Scientist: The target is a DUF3630 domain-containing protein from Alteromonadaceae: MQQLTAEALKQQASRQDELILLAFPLPDTPARANQFANRLGVVLDAVPQPPEWGADRMQVIYSAGELRFLLCIEWLCDAMWLEPAGGAASNTDTLWQHISSK

The starting antibody Fv, numbered sequentially along each chain, is: VH: EVKLVESGGGLVQPGGSLTLSCATSGFTFSSYDFYWVRQTPEKRLEWVAYIHRKLGKKYYSDAVKGRFTISRDNAKNTLFLQMSRLKSEDTAVYYCARAEEGALDYWGQGTSVTVSS VL: DVVMTQTPLSLPVSLGDQASISCRSSQSNDDIFLGNLLHWYLQKPGQSPKLLIYKISNRASGVPDRFSGSGSGTDFTLKISRVEAEDLGVYFCSQPYKGPRLTFGGGTKLEIK

Backbone model:
Amino acid sequence: MQQLTAEALKQQASRQDELILLAFPLPDTPARANQFANRLGVVLDAVPQPPEWGADRMQVIYSAGELRFLLCIEWLCDAMWLEPAGGAASNTDTLWQHISSK
Amino acid sequence: EVKLVESGGGLVQPGGSLTLSCATSGFTFSSYDFYWVRQTPEKRLEWVAYIHRKLGKKYYSDAVKGRFTISRDNAKNTLFLQMSRLKSEDTAVYYCARAEEGALDYWGQGTSVTVSS
Amino acid sequence: DVVMTQTPLSLPVSLGDQASISCRSSQSNDDIFLGNLLHWYLQKPGQSPKLLIYKISNRASGVPDRFSGSGSGTDFTLKISRVEAEDLGVYFCSQPYKGPRLTFGGGTKLEIK
Repeated sequence: MQQLTAEALKQQASRQDELILLAFPLPDTPARANQFANRLGVVLDAVPQPPEWGADRMQVIYSAGELRFLLCIEWLCDAMWLEPAGGAASNTDTLWQHISSK
Repeated sequence: EVKLVESGGGLVQPGGSLTLSCATSGFTFSSYDFYWVRQTPEKRLEWVAYIHRKLGKKYYSDAVKGRFTISRDNAKNTLFLQMSRLKSEDTAVYYCARAEEGALDYWGQGTSVTVSS
Repeated sequence: DVVMTQTPLSLPVSLGDQASISCRSSQSNDDIFLGNLLHWYLQKPGQSPKLLIYKISNRASGVPDRFSGSGSGTDFTLKISRVEAEDLGVYFCSQPYKGPRLTFGGGTKLEIK
């Protein structure tokens, strides 16, 4: 599997209201999903927490300084997105600027 | 306790319109996906519509696409199904159901829609 | 375009009997994340359907262990080891197709002979 790059992330990311949609093909195994989440942390200079799994979904919380955000993957709806995860400085504008700066 | 209560069913003529409501309580409404599923007079279950909790994604069965609209009001914990251009084959008991991973873990009691001249 | 075929359509039993209900899909779902999203529901007389088994073999809360689910690919089975009167009703299987689109089997009526 090709490693995620900052350029690919910026090309595939788009804003929709309070979310940042990621237009990547979804990882087809749990191991590849974990690899994607870890690589996303490297690209965004963000520290991941351990993933939380449901049957058709995975969520990972990241911290980058004061910024907190989630990666959400949902296989049933073929969807991948980022969203802010609370904290005083965490909103979609701040998250978008963080992504754009890489 | 998780509750879902459908309302708005009734007798309607072909070509008519109805709006069904599904009032919910006992859980965080905005955290869940929802389905409308109908049961025909022959007792078959048919999926009607689906709405995602965050993405705004909506899916419709081919039988209702273009005629029915699913929507949700997270502030009022209520799910809706707007039905238009109703046909006799839309006659059914309509259930709303809370979903997790395609499993419908809680269903309402159903509301009856009869389309007849 | 997935069709779920249940057999038998009607299953007359005596109390205490073992019962077996089959659900077959017209297409295999080989997706690791989605291929296990086969669910079973029981609709007792006069009631709405209730979740019985999710993800092939997991019993929903409050479901007795005499119910078991199994299967893979296109073939799935629900077994009841000793039928009780409260088990009577119509059983439906369900599987998603092309995302969250649900397909239901035609139902199997479990009834006392």

Where does it sit?

Colleague: Its heavy-chain CDR-H2 meets target Glu74, Cys77 and Trp81, while CDR-H3 reaches Ala55. The light-chain loops cover target Trp75 and Leu76, Trp53, and the stretch from Asp28 to Pro30. All structures and binding outcomes here are predicted by computation, not measured in a laboratory.

Scientist: What about light-chain D31N and N58D? Neither original residue has a steady target contact.

Colleague: That design scores above the start and becomes the parent sequence. Asn31 only grazes target Trp75, and Asp58 makes no steady contact. Removing a negative charge near this acidic site may help, but the contacts don't explain the gain.

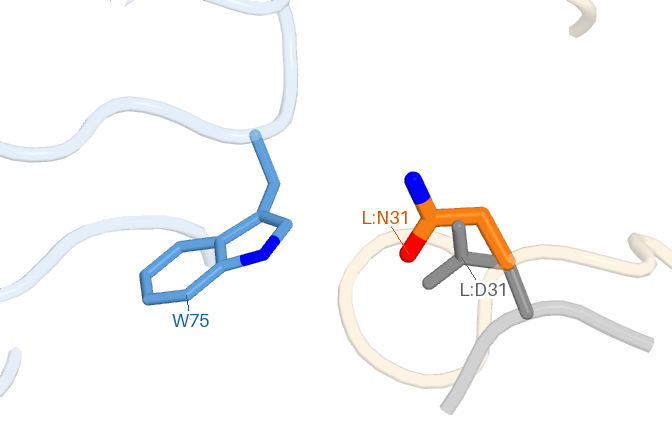
Light-chain D31N beside target Trp75, with the old side chain gray, the new one orange and target residues blue. The close-ups each come from a single predicted structure, whose polar contacts are dashed; some don't hold up in repeat predictions, and the text doesn't count them.

Scientist: And heavy-chain R53G with light-chain L37Y? Arg53 forms a salt bridge with target Glu74, though near the like-charged Arg57. Leu37 brushes target Ala55, Asp56 and Leu76.

Colleague: It scores far below the parent sequence. Tyr37 packs against all three and hydrogen-bonds to the Asp56 backbone, but Gly53 has no steady contact. The lost salt bridge or crowding by tyrosine could be responsible.

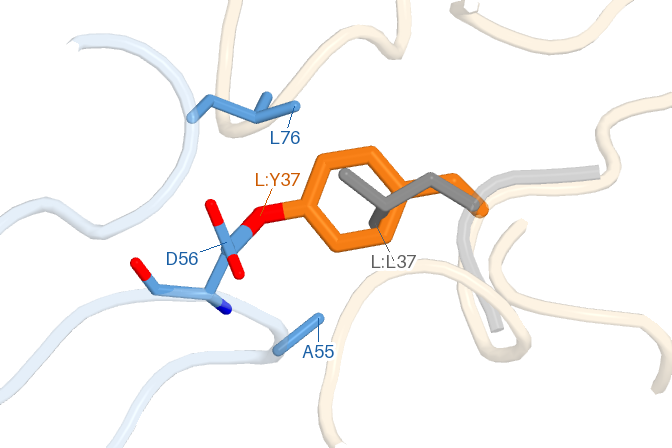
Light-chain L37Y with target Ala55, Asp56 and Leu76.

Scientist: Suppose light-chain L37N comes with light-chain F33M. Phe33, in CDR-L1, lies against target Asp28, Thr29, Pro30, Trp53 and Trp75.

Colleague: The pair scores far below the parent sequence. Met33 keeps those neighbors, while Asn37 only brushes Asp56. Flexible methionine may fit less snugly, or polar asparagine may suit a partly hydrophobic spot poorly.

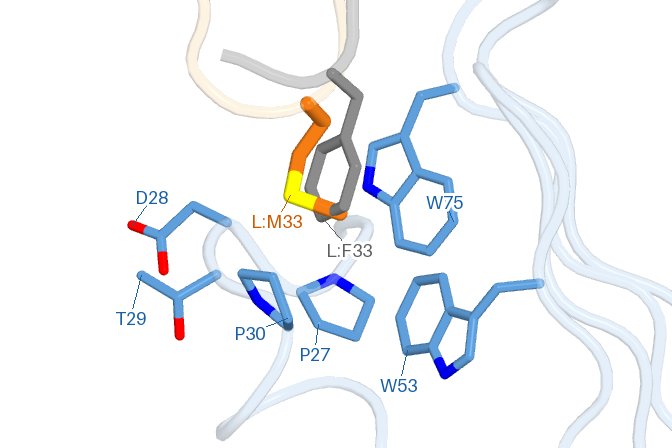
Light-chain F33M among target Pro27 to Pro30, Trp53 and Trp75.

Scientist: How do heavy-chain L55I and light-chain Y97R fare? Leu55 rests on target Trp81 and makes a backbone hydrogen bond with Gln16. Tyr97 has no steady contact.

Colleague: They score about level with the parent sequence, which stays. Ile55 keeps both interactions and adds target Leu21, while Arg97 remains uninvolved. A similar hydrophobic side chain seems to serve equally well.

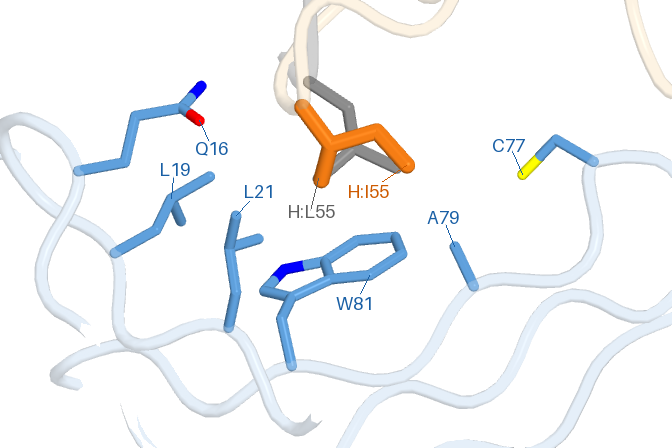
Heavy-chain L55I near target Gln16, Leu21 and Trp81.

Scientist: Take heavy-chain R53D and E100D. Arg53 pairs with target Glu74, and Glu100 just reaches target Arg57.

Colleague: This design scores below the parent sequence. Asp100 gains a salt bridge to Arg57, but Asp53 loses contact. Both designs lacking Arg53 fall back, suggesting that Glu74 favors a positive partner, though neither isolates that swap.

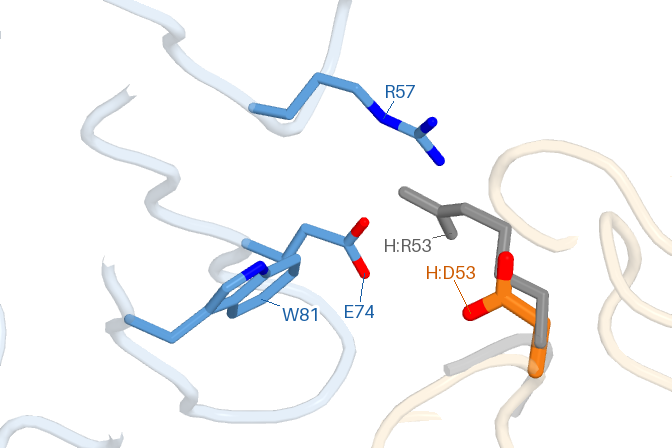
Heavy-chain R53D with target Arg57, Glu74 and Trp81.

Scientist: What happens with heavy-chain Y59K and light-chain F33T? Tyr59 grazes target Cys77, and Phe33 covers the Pro30 and tryptophan patch.

Colleague: Together they score far below the parent sequence. Lys59 makes no steady contact, and Thr33 retains only a light touch on Trp75. Threonine is probably too small and polar for that patch, although the lysine may contribute.

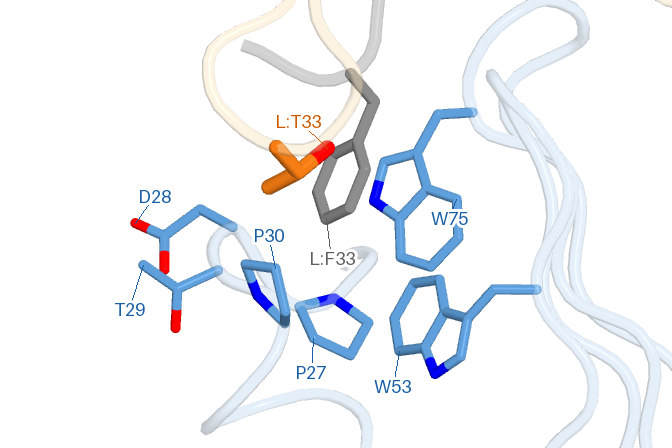
Light-chain F33T facing target Pro30, Trp53 and Trp75.

Scientist: And light-chain I32P with F33I? Ile32 skims target Asp28 to Pro30, beside Phe33's patch.

Colleague: They score below the parent sequence. Ile33 keeps the same partners, and Pro32 still skims Asp28 and Pro30, but light-chain Pro100 stops packing against target Leu76. Two adjacent swaps may shift the loops, though the cause is unclear.

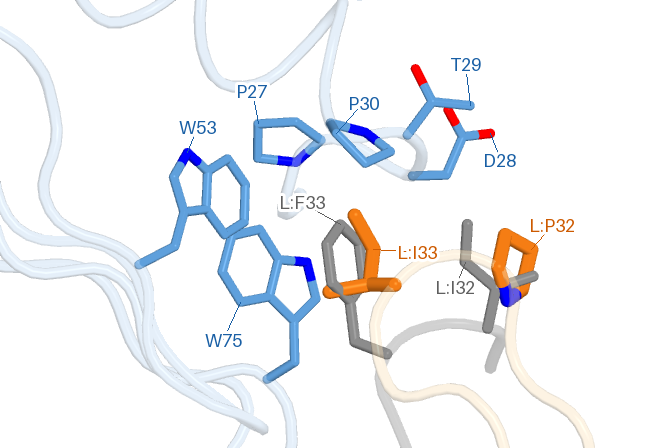
Light-chain I32P and F33I beside target Pro27 to Pro30, Trp53 and Trp75.

Scientist: Consider heavy-chain G56N and light-chain P100A. Gly56 has no steady contact, while Pro100, in CDR-L3, leans on target Leu76.

Colleague: This one scores above the parent sequence and replaces it. Ala100 forms a backbone-to-backbone hydrogen bond with Leu76, plausibly because alanine has the amide hydrogen that proline lacks. Asn56 packs against target Gln16 and takes over Leu55's backbone hydrogen bond to it. Heavy-chain Tyr59 also settles against target Cys77, and light-chain Lys98 against Asp78. Either swap could account for the gain.

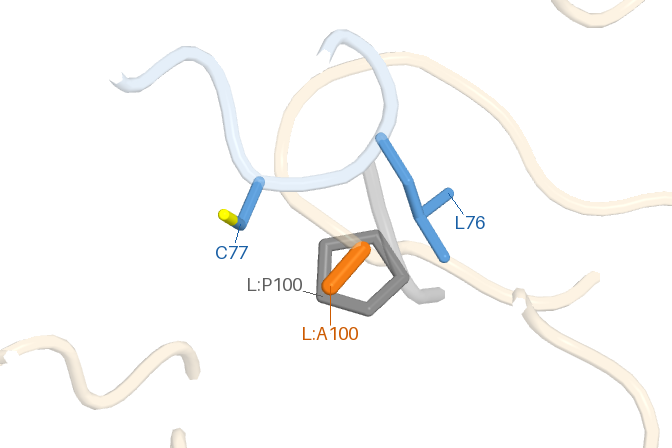
Light-chain P100A with target Leu76 and Cys77.

Scientist: What of heavy-chain L55R and K57Y? Leu55 sits on target Trp81, and Lys57 touches Ala79 and hydrogen-bonds to the Asp78 backbone.

Colleague: The result scores far below the parent sequence. Tyr57 spreads over target Leu21, Ala79 and Trp81 but lacks that hydrogen bond, and Arg55 makes no steady contact. The new packing apparently cannot replace what leucine and lysine provide.

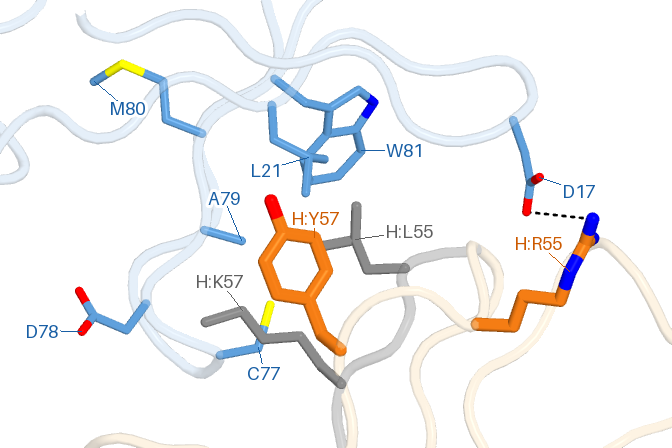
Heavy-chain L55R and K57Y near target Leu21 and Cys77 to Trp81.

Scientist: How about heavy-chain A99L alone? Ala99, in CDR-H3, has no steady contact.

Colleague: It scores above the parent sequence and is carried forward. Leu99 reaches target Leu76, so the longer side chain probably fills a hydrophobic gap. Heavy-chain Glu101 also loses contact with target Asp56 and Arg57, which may relieve repulsion from the aspartate.

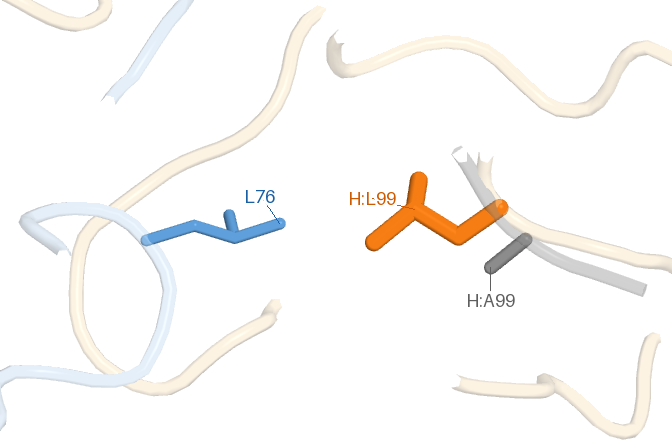
Heavy-chain A99L beside target Leu76.

Scientist: Now heavy-chain L55G with light-chain A100R. Leu55 covers target Trp81, and Ala100 has the backbone bond to Leu76.

Colleague: That scores far below the parent sequence. Arg100 gains a salt bridge with target Asp56 and packs against Leu76 and Cys77, but the backbone bond disappears. Gly55 leaves Trp81, and heavy-chain Lys57 loses its hydrogen bonds to the Cys77 and Asp78 backbone. Those losses likely outweigh the new charge pair.

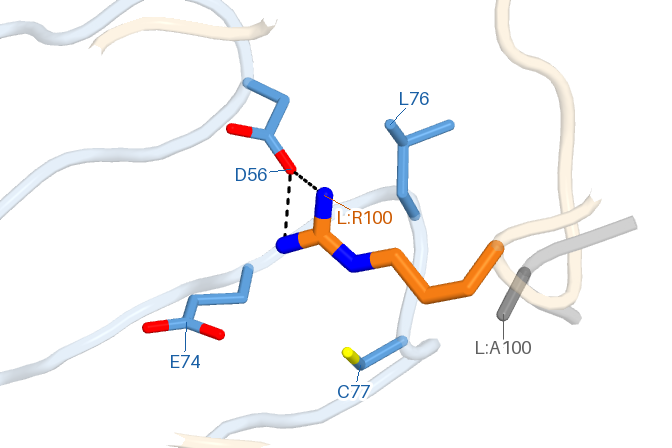
Light-chain A100R with target Asp56, Glu74, Leu76 and Cys77.

Scientist: What does light-chain I32P do by itself? Ile32 now packs against target Pro30.

Colleague: It scores roughly even with the parent sequence, which remains. Pro32 keeps that contact, so the loop seems to tolerate proline here.

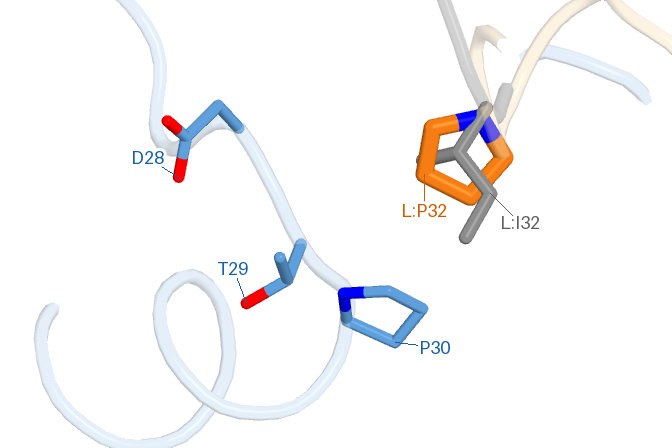
Light-chain I32P beside target Asp28, Thr29 and Pro30.

Scientist: And light-chain F33W alone? Phe33 still spans target Asp28 to Pro30 and both tryptophans.

Colleague: It scores about the same, so the parent sequence stands. Trp33 keeps those contacts and adds Asp56, but light-chain Leu34 loses Trp75 and Leu37 loses Ala55. The larger ring may gain only what it costs its neighbors.

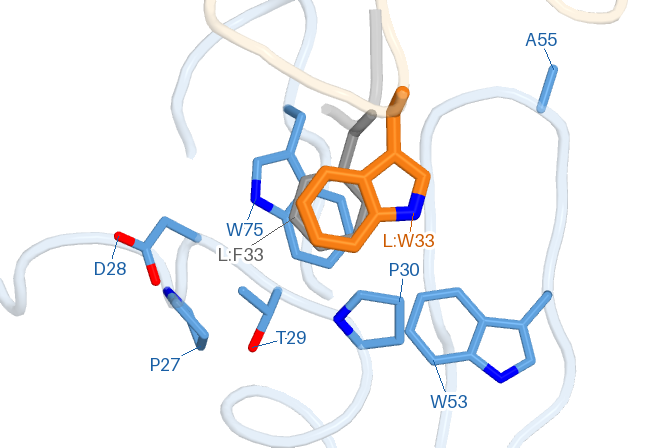
Light-chain F33W among target Pro30, Trp53, Ala55 and Trp75.

Scientist: Take heavy-chain E101I and light-chain P96L. Glu101 packs against target Ala55 and hydrogen-bonds to its backbone, while Pro96 touches target Leu76.

Colleague: The design scores below the parent sequence. Ile101 has no side-chain group for that bond and only grazes Ala55. Leu96 still meets Leu76, but heavy-chain Leu99 no longer does. The missing bond and disturbed packing are both plausible causes.

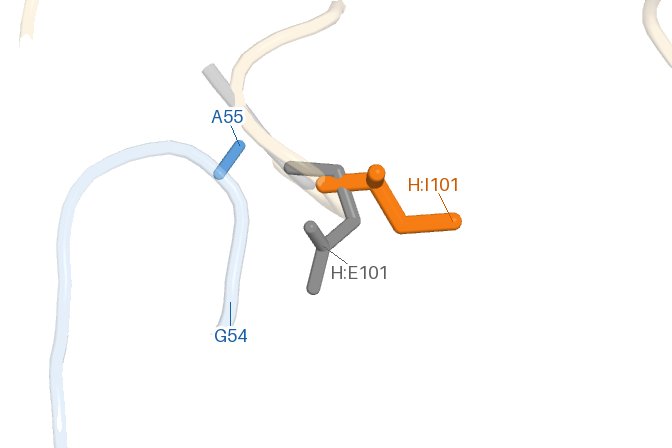
Heavy-chain E101I with target Gly54 and Ala55.

Scientist: What about heavy-chain Y35L and Y50W? Tyr35 brushes target Leu76, and Tyr50 rests against Cys77.

Colleague: Those swaps score below the parent sequence. Leu35 loses contact, and Trp50 covers both Leu76 and Cys77. Meanwhile heavy-chain Leu99 loses Leu76, heavy-chain Lys57 its bond to Cys77, and light-chain Lys98 its packing against Asp78. The bulky tryptophan may displace them.

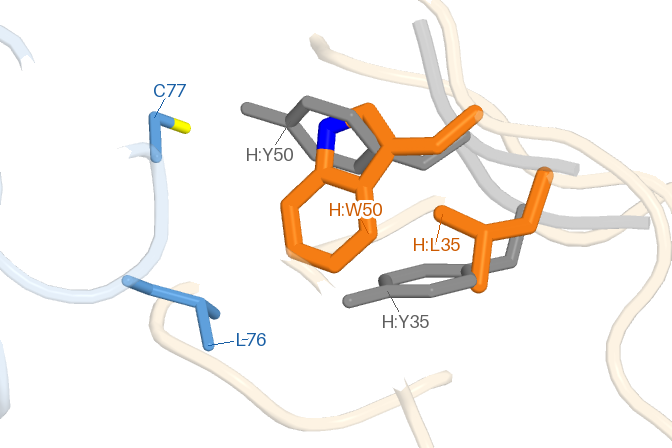
Heavy-chain Y35L and Y50W near target Leu76 and Cys77.

Scientist: How does heavy-chain F34M do with light-chain F33I? Heavy-chain Phe34 has no steady contact, and light-chain Phe33 holds its usual patch.

Colleague: The pair scores on a par with the parent sequence and is not kept. Met34 stays uninvolved. Ile33 gives up target Asp28 and Thr29, keeps Pro30 and both tryptophans, and adds Asp56, while heavy-chain Asp33 gains a salt bridge with target Arg57. A ring therefore seems optional here. The earlier drop with I32P and F33I may reflect that combination or the older parent sequence.

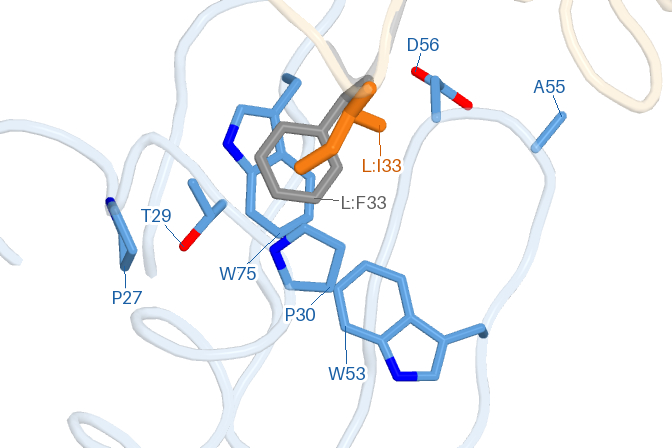
Light-chain F33I with target Pro30, Trp53, Asp56 and Trp75.

Scientist: And light-chain I32H, where Ile32 touches target Pro30?

Colleague: It scores about level, leaving the parent sequence in place. His32 also packs against Pro30, suggesting that this contact accepts quite different side chains.

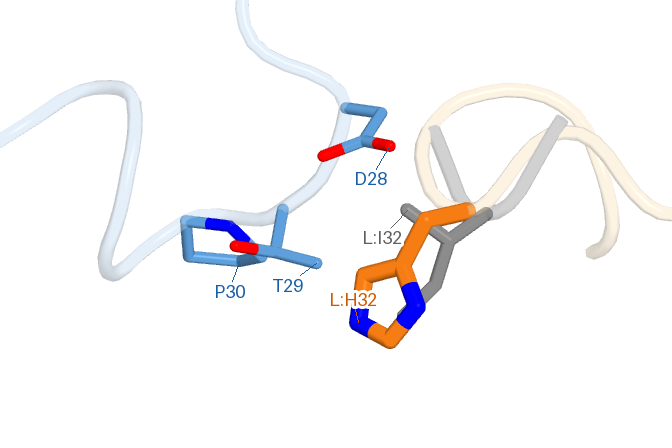
Light-chain I32H beside target Asp28, Thr29 and Pro30.

Scientist: Which design is best overall?

Colleague: The one carrying heavy-chain G56N and A99L with light-chain D31N, N58D and P100A. It scores far above the start, and its interface is predicted with confidence.

Its sequence is: VH: EVKLVESGGGLVQPGGSLTLSCATSGFTFSSYDFYWVRQTPEKRLEWVAYIHRKLNKKYYSDAVKGRFTISRDNAKNTLFLQMSRLKSEDTAVYYCARLEEGALDYWGQGTSVTVSS VL: DVVMTQTPLSLPVSLGDQASISCRSSQSNDNIFLGNLLHWYLQKPGQSPKLLIYKISDRASGVPDRFSGSGSGTDFTLKISRVEAEDLGVYFCSQPYKGARLTFGGGTKLEIK

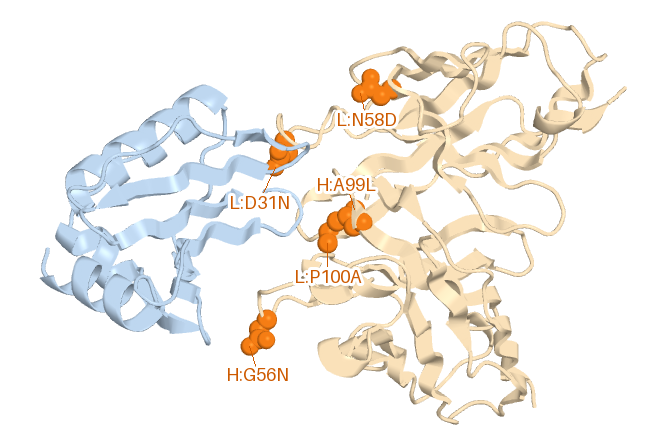
The final complex, with the target pale blue, the binder pale orange and side chains that differ from the start as orange spheres.

Scientist: So what does this target want from a binder?

Colleague: The predictions favor enclosing target Leu76 with hydrophobic side chains from heavy-chain Leu99 and light-chain Leu34 and Pro96, while light-chain Gly99 and Ala100 bond to its backbone. Heavy-chain Leu99 is the only gain traced to a single swap. They also favor a sizeable hydrophobic residue at light-chain 33 for target Pro30, Trp53 and Trp75, and leucine or isoleucine at heavy-chain 55 for Trp81. Light-chain 32 is permissive.

Among polar contacts, they favor heavy-chain Arg53 opposite target Glu74, Asn56 at Gln16, and Lys57, Tyr59 and Glu101 bonding to the target backbone around Cys77, Asp78 and Ala55. Although the evidence comes from paired swaps, they argue against removing that arginine, putting small or charged residues on the hydrophobic patches, replacing light-chain Leu37 with tyrosine or asparagine, and adding bulk near Leu76 and Cys77 at the expense of existing hydrogen bonds.